# A Minibinder Meets Immunity Protein 7

The starting design was a 72-residue minibinder that laid its first helix across the strands and loops of its target, Immunity protein 7. Every structure and outcome here was computed, not measured.

Target sequence: MYELVFWNYKEGIYLNHHLVYEAISEEEIVDGLEDLPIEVILNRIANVFSKWEKVDEKSWKNNDGVGAFHIRTTPQSIKIDCYGTEGKTMDKLVDILEEYKCPLYDPQVPERQDEFNE

Starting design: NFRKRKLTKRDRERGLKIFYLGALSILKQKLGEKAKEILEKYFDEFKSILDKLENFDEMEKAAEKFIEKVLN

Computed backbone of the complex, before any changes:
């Protein structure tokens, strides 16, 4: 199982990424994060994954291959839980969230793919 | 490694759902149309241990063992 975690810092803000991840995992609001256009992002994902079956509001499964993912949201964050997904599927999700200035935080490393949010 | 972070109730609920859907997709490649029937036959065993799993690392290991058991 993979967790893919995404948030955006406000301009000029630096926080400890691991503490942000822990707070997001408890669904807490974190001072210093931008509010995300959640519905816009969810619609973007639904369009990119239009060939996948949307099982419910925030869950997709691949009927032509392997994998499923579920999206959890707060006003400031997106967390995607994946099982059986291929690397190319996760790369697509990461690329979508980069469009909204949300670099991947991978808790397995742990590391955020962010030098300066660019 | 933050994979040892304690699972919340929501982590368990979403993890179970995503595991079912993802496992079904994997098993369909090997078992075809029987995949759902076979998965559901053994899935109650996985559900019974879910509350005892403390982190994502343990959940992943349990998921791997389940897939291996189902496929022999």
């Amino acid at each position: 199982m993979y967790e893919l975690v995404f948030w955006n810092y406000k301009e000029g803000i630096y926080l400890n990424h691991h503490l942000v991840y822990e707070a997001i995992s408890e669904e807490e609001i974190v001072d210093g994060l931008e509010d995300l256009p959640i519905e816009v992002i969810l619609n973007r994902i639904a369009n990119v994954f239009s060939k996948w079956e949307k099982v419910d509001e925030k869950s997709w499964k691949n009927n032509d291959g392997v994998g499923a993912f579920h999206i959890r949201t707060t006003p400031q964050s997106i967390k995607i839980d994946c099982y059986g997904t291929e690397g190319k599927t996760m790369d697509k999700l990461v690329d979508i969230l980069e469009e909204y200035k949300c670099p991947l935080y991978d808790p397995q490393v742990p590391e955020r793919q962010d030098e300066f949010n660019e | 490694n933050f994979r040892k972070r304690k699972l919340t109730k929501r982590d368990r609920e979403r993890g179970l759902k995503i595991f079912y859907l993802g496992a079904l997709s994997i098993l369909k490649q090997k078992l075809g149309e029987k995949a759902k029937e076979i998965l559901e036959k053994y899935f109650d065993e996985f559900k019974s241990i879910l509350d005892k799993l403390e982190n994502f690392d343990e959940m992943e290991k349990a998921a791997e063992k389940f897939i291996e058991k189902v496929l022999n």

Along helix 1, binder I18 nestled among target A68, F69, H70, C82 and Y83, while binder K17 formed a salt bridge with target D56. Binder F19 and I26, joined by A63 from helix 3, also gathered around target Y83. The binder's opening loop reached target Y21 through F2 and R5.

## Variant 1

We began with four binder substitutions: R to Y at position 3, Q to N at 29, L to A at 53 and A to V at 63. This variant was predicted to engage the target more strongly than the start, and all four were carried forward.

Loop position 3 went from grazing target Q108 to resting against it. Binder N29 kept the contact with target V66, and position 53 had no lasting partner. Valine may have filled the space beside target Y83 better than alanine, though no single substitution could take the credit.

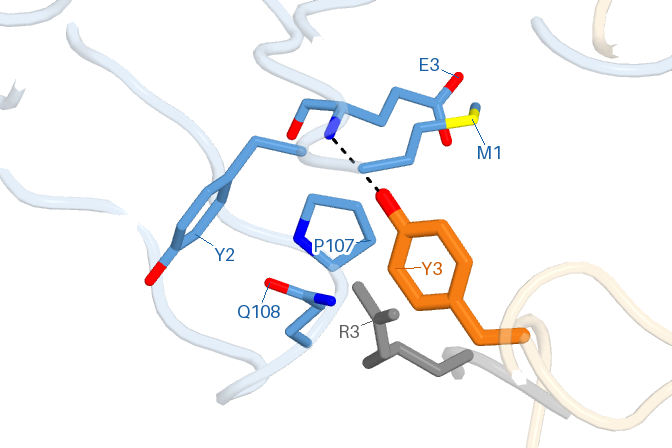
R to Y at position 3, old side chain gray and new orange, with target residues including P107 and Q108 in blue. In every panel, a dashed line is a polar contact in that particular model; the text goes by what most predictions agree on, which may be fewer bonds.

## Variant 2

Next came F to I at position 2, F to Y at 19, L to R at 24 and E to M at 60, worth a look because together they severely impaired predicted binding.

No reliable placement emerged. The original residues had touched target Y21, P107, M1, Y83 and K61. An arginine replacing the leucine beside target K61 might have brought charge repulsion, one possible cause among several.

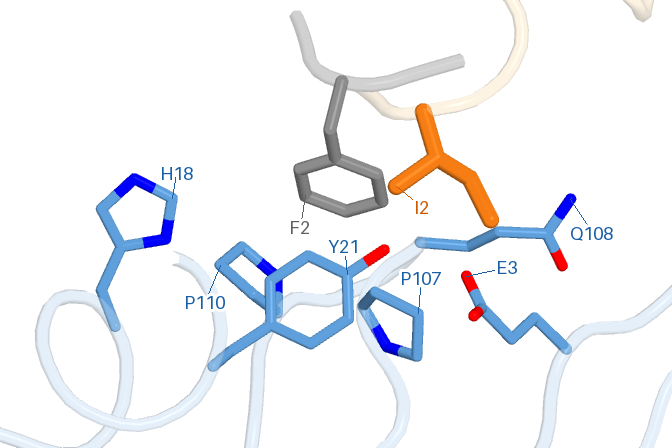
F to I at position 2, overlaid on the earlier pose near target Y21 and P107.

## Variant 3

For N to L at position 29, the summary was short: predicted binding stayed about level, and asparagine was kept.

On helix 1, leucine still touched target V66 and added G65, while binder S25 lost a hydrogen bond to target N62 and its packing against G67. Gains and losses may have cancelled.

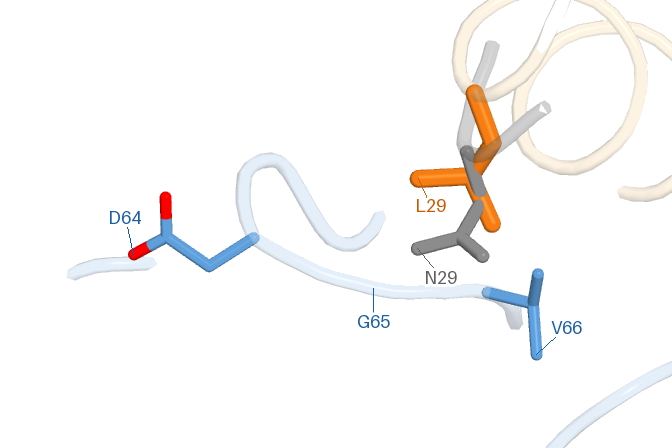
N to L at position 29, beside target D64, G65 and V66.

## Variant 4

Introducing L to T at position 21 and I to W at 26 sharply lowered predicted binding.

These helix 1 residues had covered target V55, V66 and Y83, and the variant could not be docked convincingly. Threonine offers less nonpolar surface and tryptophan needs more room, so either could have spoiled the fit.

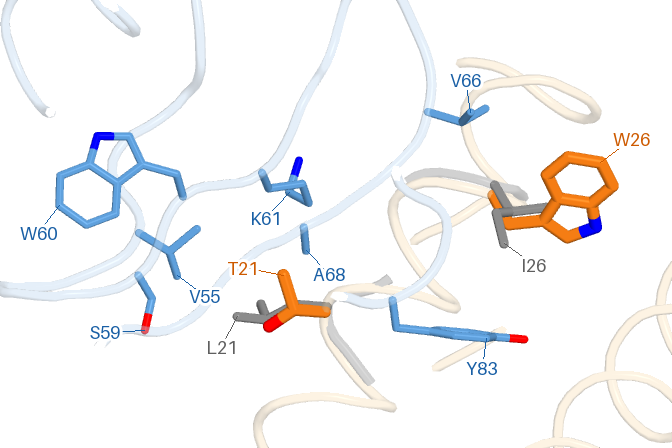
L to T at position 21 and I to W at 26, overlaid on the earlier pose near target V55, V66 and Y83.

## Variant 5

With S to Q at position 25, modelled binding fell far short of the best design so far.

This helix 1 serine had hydrogen-bonded to the backbone of target N62, G65 and G67. With glutamine, the binder's placement became uncertain. Both side chains are polar, so the likely problem was length: serine could tuck close against the target's loop.

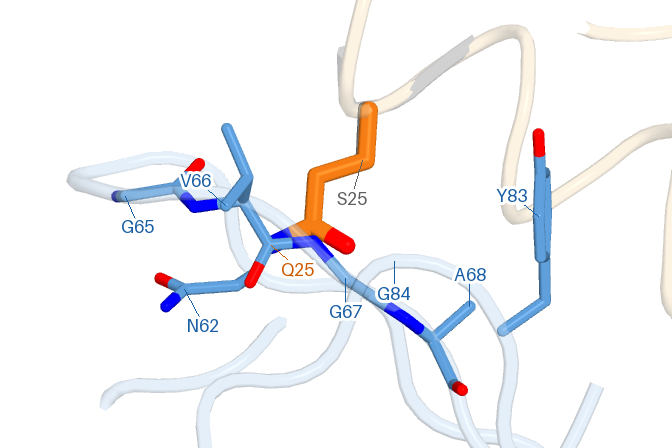
S to Q at position 25, overlaid on the earlier pose near target N62, G65 and G67.

## Variant 6

The verdict on V to L at position 63 was greatly reduced predicted binding.

Both side chains reached from helix 3 to target Y83, so the contacts did not explain the drop. Perhaps the longer leucine crowded its neighbors around that ring.

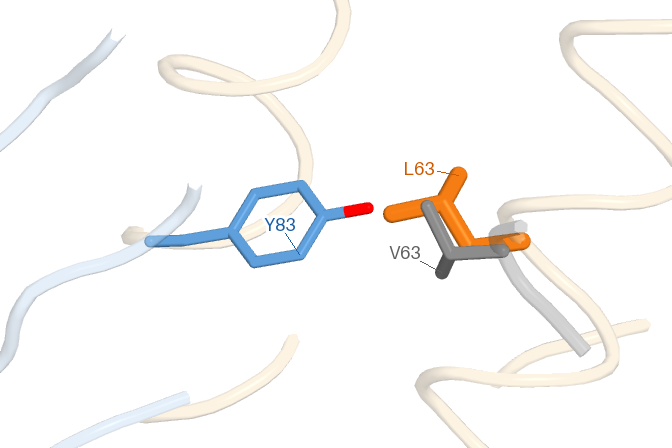
V to L at position 63, beside target Y83.

## Variant 7

This variant combined Y to K at position 3, R to N at 10, R to Q at 14 and I to F at 26. It was predicted to engage the target far less strongly than the best design so far.

Binder R10 and R14 had formed salt bridges from helix 1 to target E27, E3 and D81. Their neutral replacements hydrogen-bonded to target E27 and H70, perhaps a poor trade beside acidic residues. But position 3 also lost target Q108, and position 26 lost V66 and Y83.

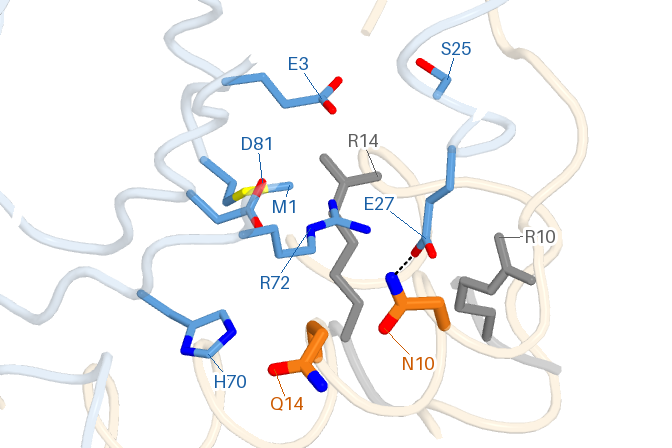
R to Q at position 14 and R to N at 10, near target E3, E27, H70 and D81.

## Variant 8

Y to G at position 3 deserved a look because it improved predicted binding, and it was carried forward.

Glycine gave up tyrosine's contact with target Q108 and gained none, so the contacts offered no explanation. Its flexibility may have let the opening loop settle more comfortably.

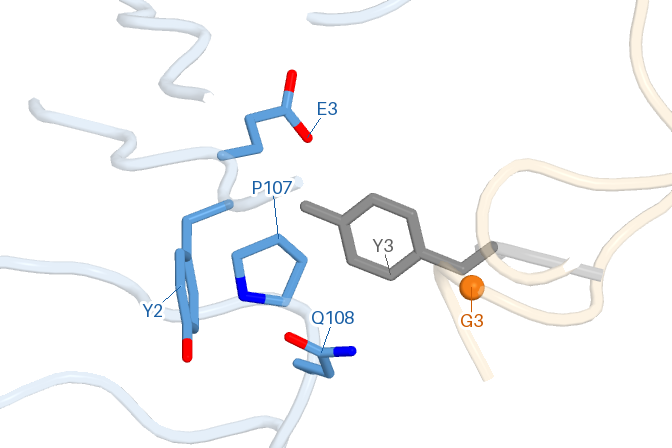
Y to G at position 3, near target P107 and Q108.

## Variant 9

For A to S at position 23 with E to R at 60, the direction of predicted binding was steeply downward.

Binder A23 had only brushed target Y83, whereas E60, on helix 3, had leaned against it and hydrogen-bonded to the backbone of target M1. Reversing that charge might have disrupted the bond, but there was no dependable complex to inspect.

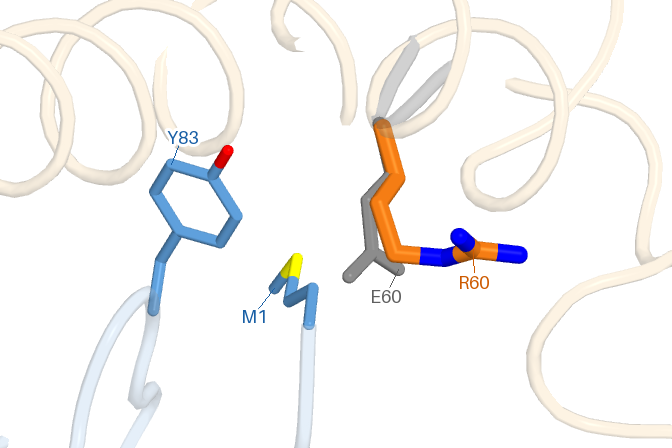
E to R at position 60, overlaid on the earlier pose near target M1 and Y83.

## Variant 10

Introducing F to R at position 2 and D to E at 51 greatly lowered computed binding.

The loop phenylalanine had lain against target E3, P107 and Q108; arginine touched Y21 and P107 instead. Position 51, on helix 2, had no steady partner either way, making the lost ring the likelier, though unproven, cause.

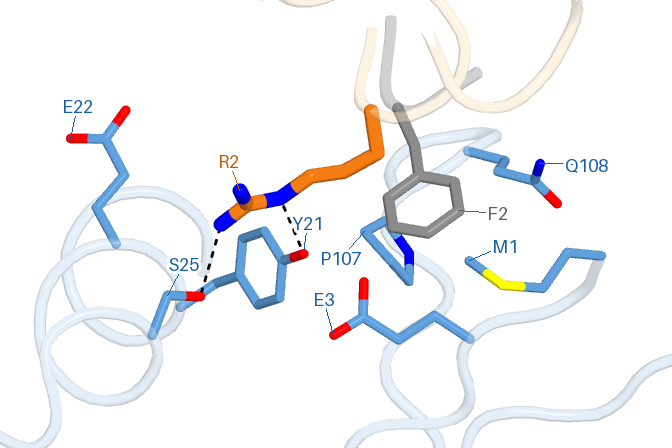
F to R at position 2, near target E3, Y21, P107 and Q108.

## Variant 11

With F to V at position 19 and V to F at 63, the variant badly underperformed the best design so far in predicted binding.

Both positions had touched target Y83, and binder F19 also met target M1. Swapping them left no trustworthy arrangement, suggesting that the location of the bulk mattered even with its total unchanged.

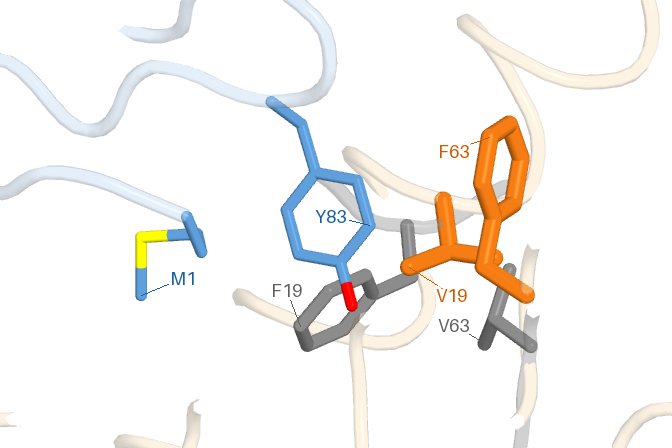
F to V at position 19 and V to F at 63, with target M1 and Y83.

## Variant 12

Then came F to Q at position 2, F to M at 19, L to V at 21 and E to F at 64. The verdict was much weaker predicted binding.

The binder's placement was unresolved. It had lost the rings facing target P107 and Y83, shortened the side chain meeting target V55, and added bulk at the fringe of Y83. These effects could not be separated.

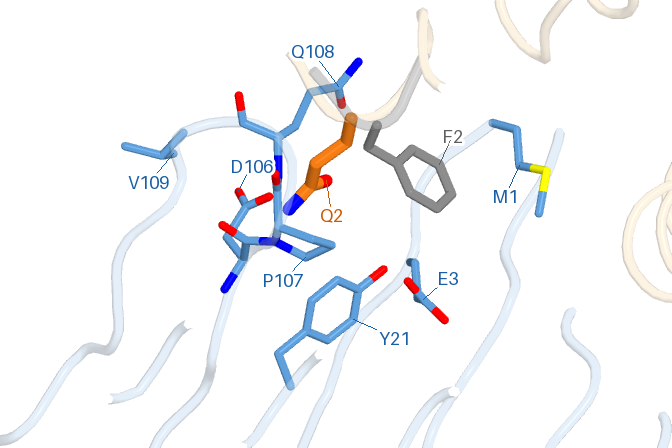
F to Q at position 2, overlaid on the earlier pose near target E3, P107 and Q108.

## Variant 13

The variant with R to N at position 5 and N to E at 29 was predicted to engage the target far more weakly than the best design so far.

Loop position 5 lost a glancing contact with target Y21, binder E29 only skimmed target V66, and binder S25 stopped packing against target G67. Since leucine had been tolerated at 29, charge may have been the difficulty, though position 5 remained a suspect.

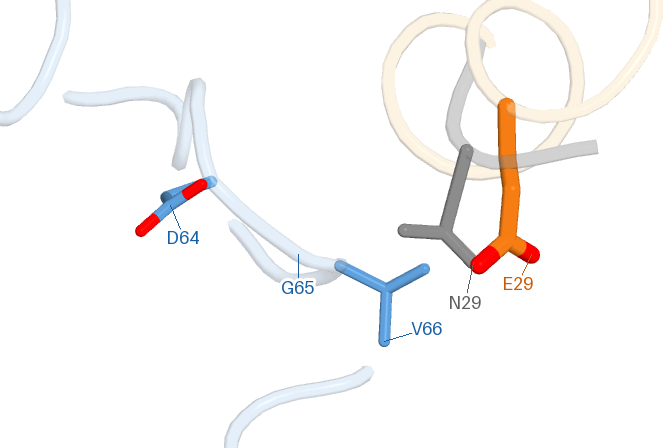
N to E at position 29, beside target D64, G65 and V66.

## Variant 14

A to G at position 35 with Y to R at 42 merited attention because the pair improved predicted binding. Both were carried forward.

Neither helix 2 position had a lasting target contact, before or after. Elsewhere, binder L24 lost touch with target K61, and binder K28 no longer sat near that like charge. Reduced repulsion might have helped, but the contacts gave no direct explanation.

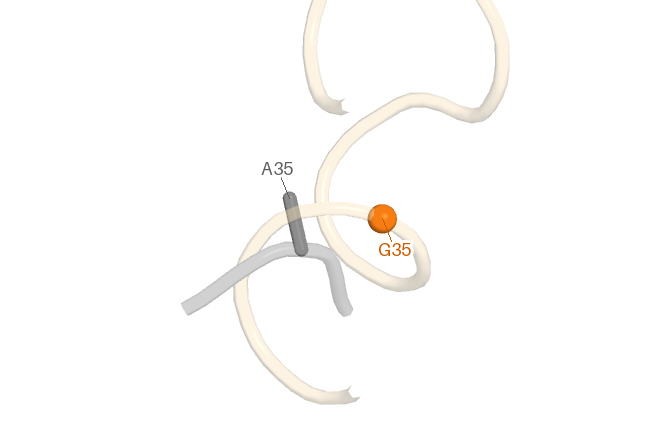
A to G at position 35, with no target residue close enough to draw.

## Variant 15

For S to L at position 25, N to T at 29, F to L at 56 and E to M at 60, predicted binding headed sharply downward.

No convincing complex emerged. Binder S25 and N29 had met the target loop around G65, while F56 and E60 had met target M1. Nonpolar side chains at 25 and 60 could not supply the same hydrogen bonds, which plausibly contributed.

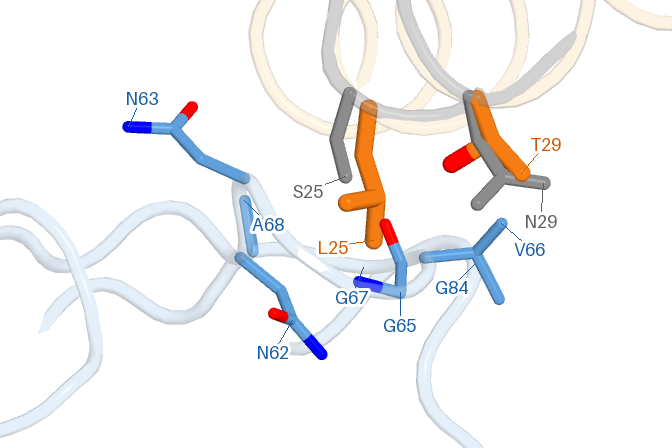
S to L at position 25 and N to T at 29, overlaid on the earlier pose near target N62, G65, V66 and G67.

## Variant 16

Introducing F to S at position 2, K to Q at 17, L to V at 21 and D to S at 57 greatly lowered expected binding.

Binder S2 scarcely reached target P107, and Q17 traded the salt bridge to target D56 for a hydrogen bond. Binder V21 kept target V55 and added A68, while position 57 remained unengaged. New contacts elsewhere, including a salt bridge from binder R10 to target E26, apparently did not compensate.

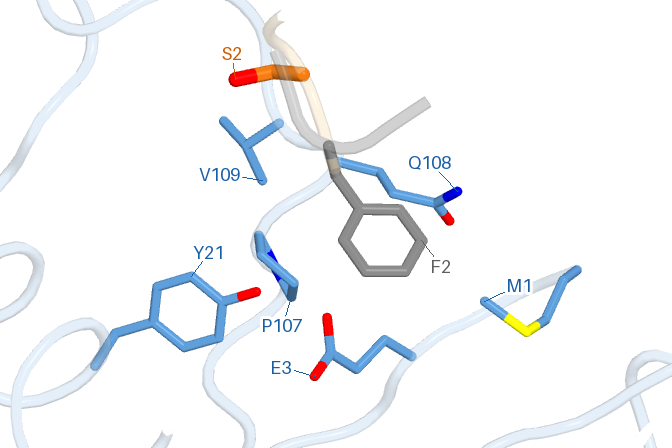
F to S at position 2, near target E3, P107 and Q108.

## Variant 17

With R to K at position 10 and F to Y at 19, modelled binding trailed far behind the best design so far.

Both looked conservative, yet the binder could not be reliably positioned. Its R10 had hydrogen-bonded to the backbone of target S25, and its F19 had touched target M1 and Y83. Lysine's shorter reach or tyrosine's added hydroxyl could have been responsible.

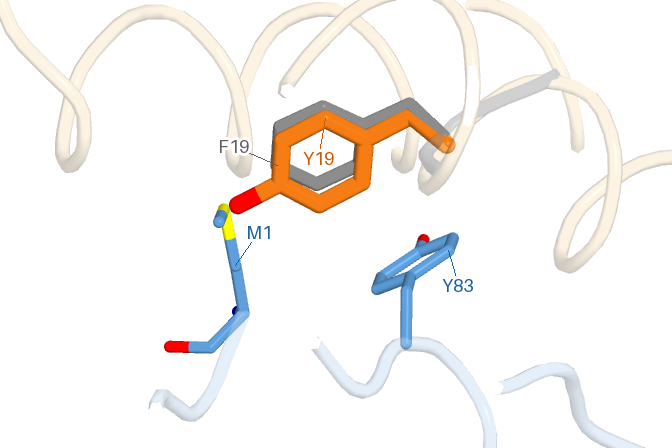
F to Y at position 19, overlaid on the earlier pose near target M1 and Y83.

## What the predictions favored

Variant 14 was the best overall, with far better predicted binding than the start. It differed by G3, N29, G35, R42, A53 and V63.

Final design: NFGKRKLTKRDRERGLKIFYLGALSILKNKLGEKGKEILEKRFDEFKSILDKAENFDEMEKAVEKFIEKVLN

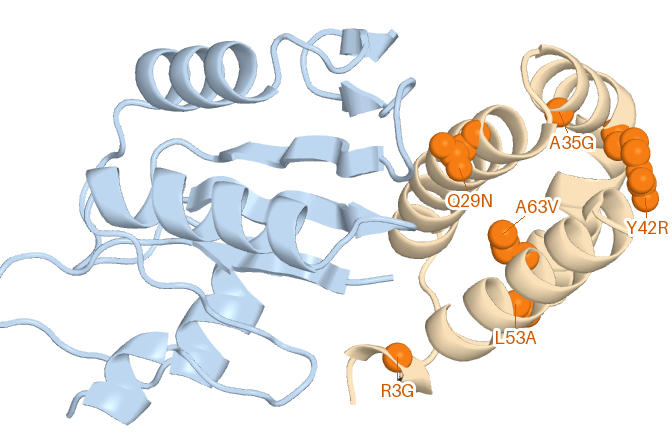
The final complex, target pale blue and binder pale orange, with side chains that differ from the start as orange spheres.

The predictions favored a closely fitted nonpolar face: binder I18, F19, I26 and V63 around target Y83, L21 against target V55, F56 against target M1, and F2 beside target P107. They also favored a small polar residue at 25 for the target's loop backbone. Binder R14 and K17 supplied positive charges for target E3, D81 and D56, and binder E60 hydrogen-bonded to target M1.

The clearest things to avoid were glutamine at 25 and leucine at 63, while glycine beat tyrosine at 3. Replacing binder F2, F19, L21 or E60, or neutralizing R14 or K17, always accompanied large predicted losses, though only alongside other substitutions.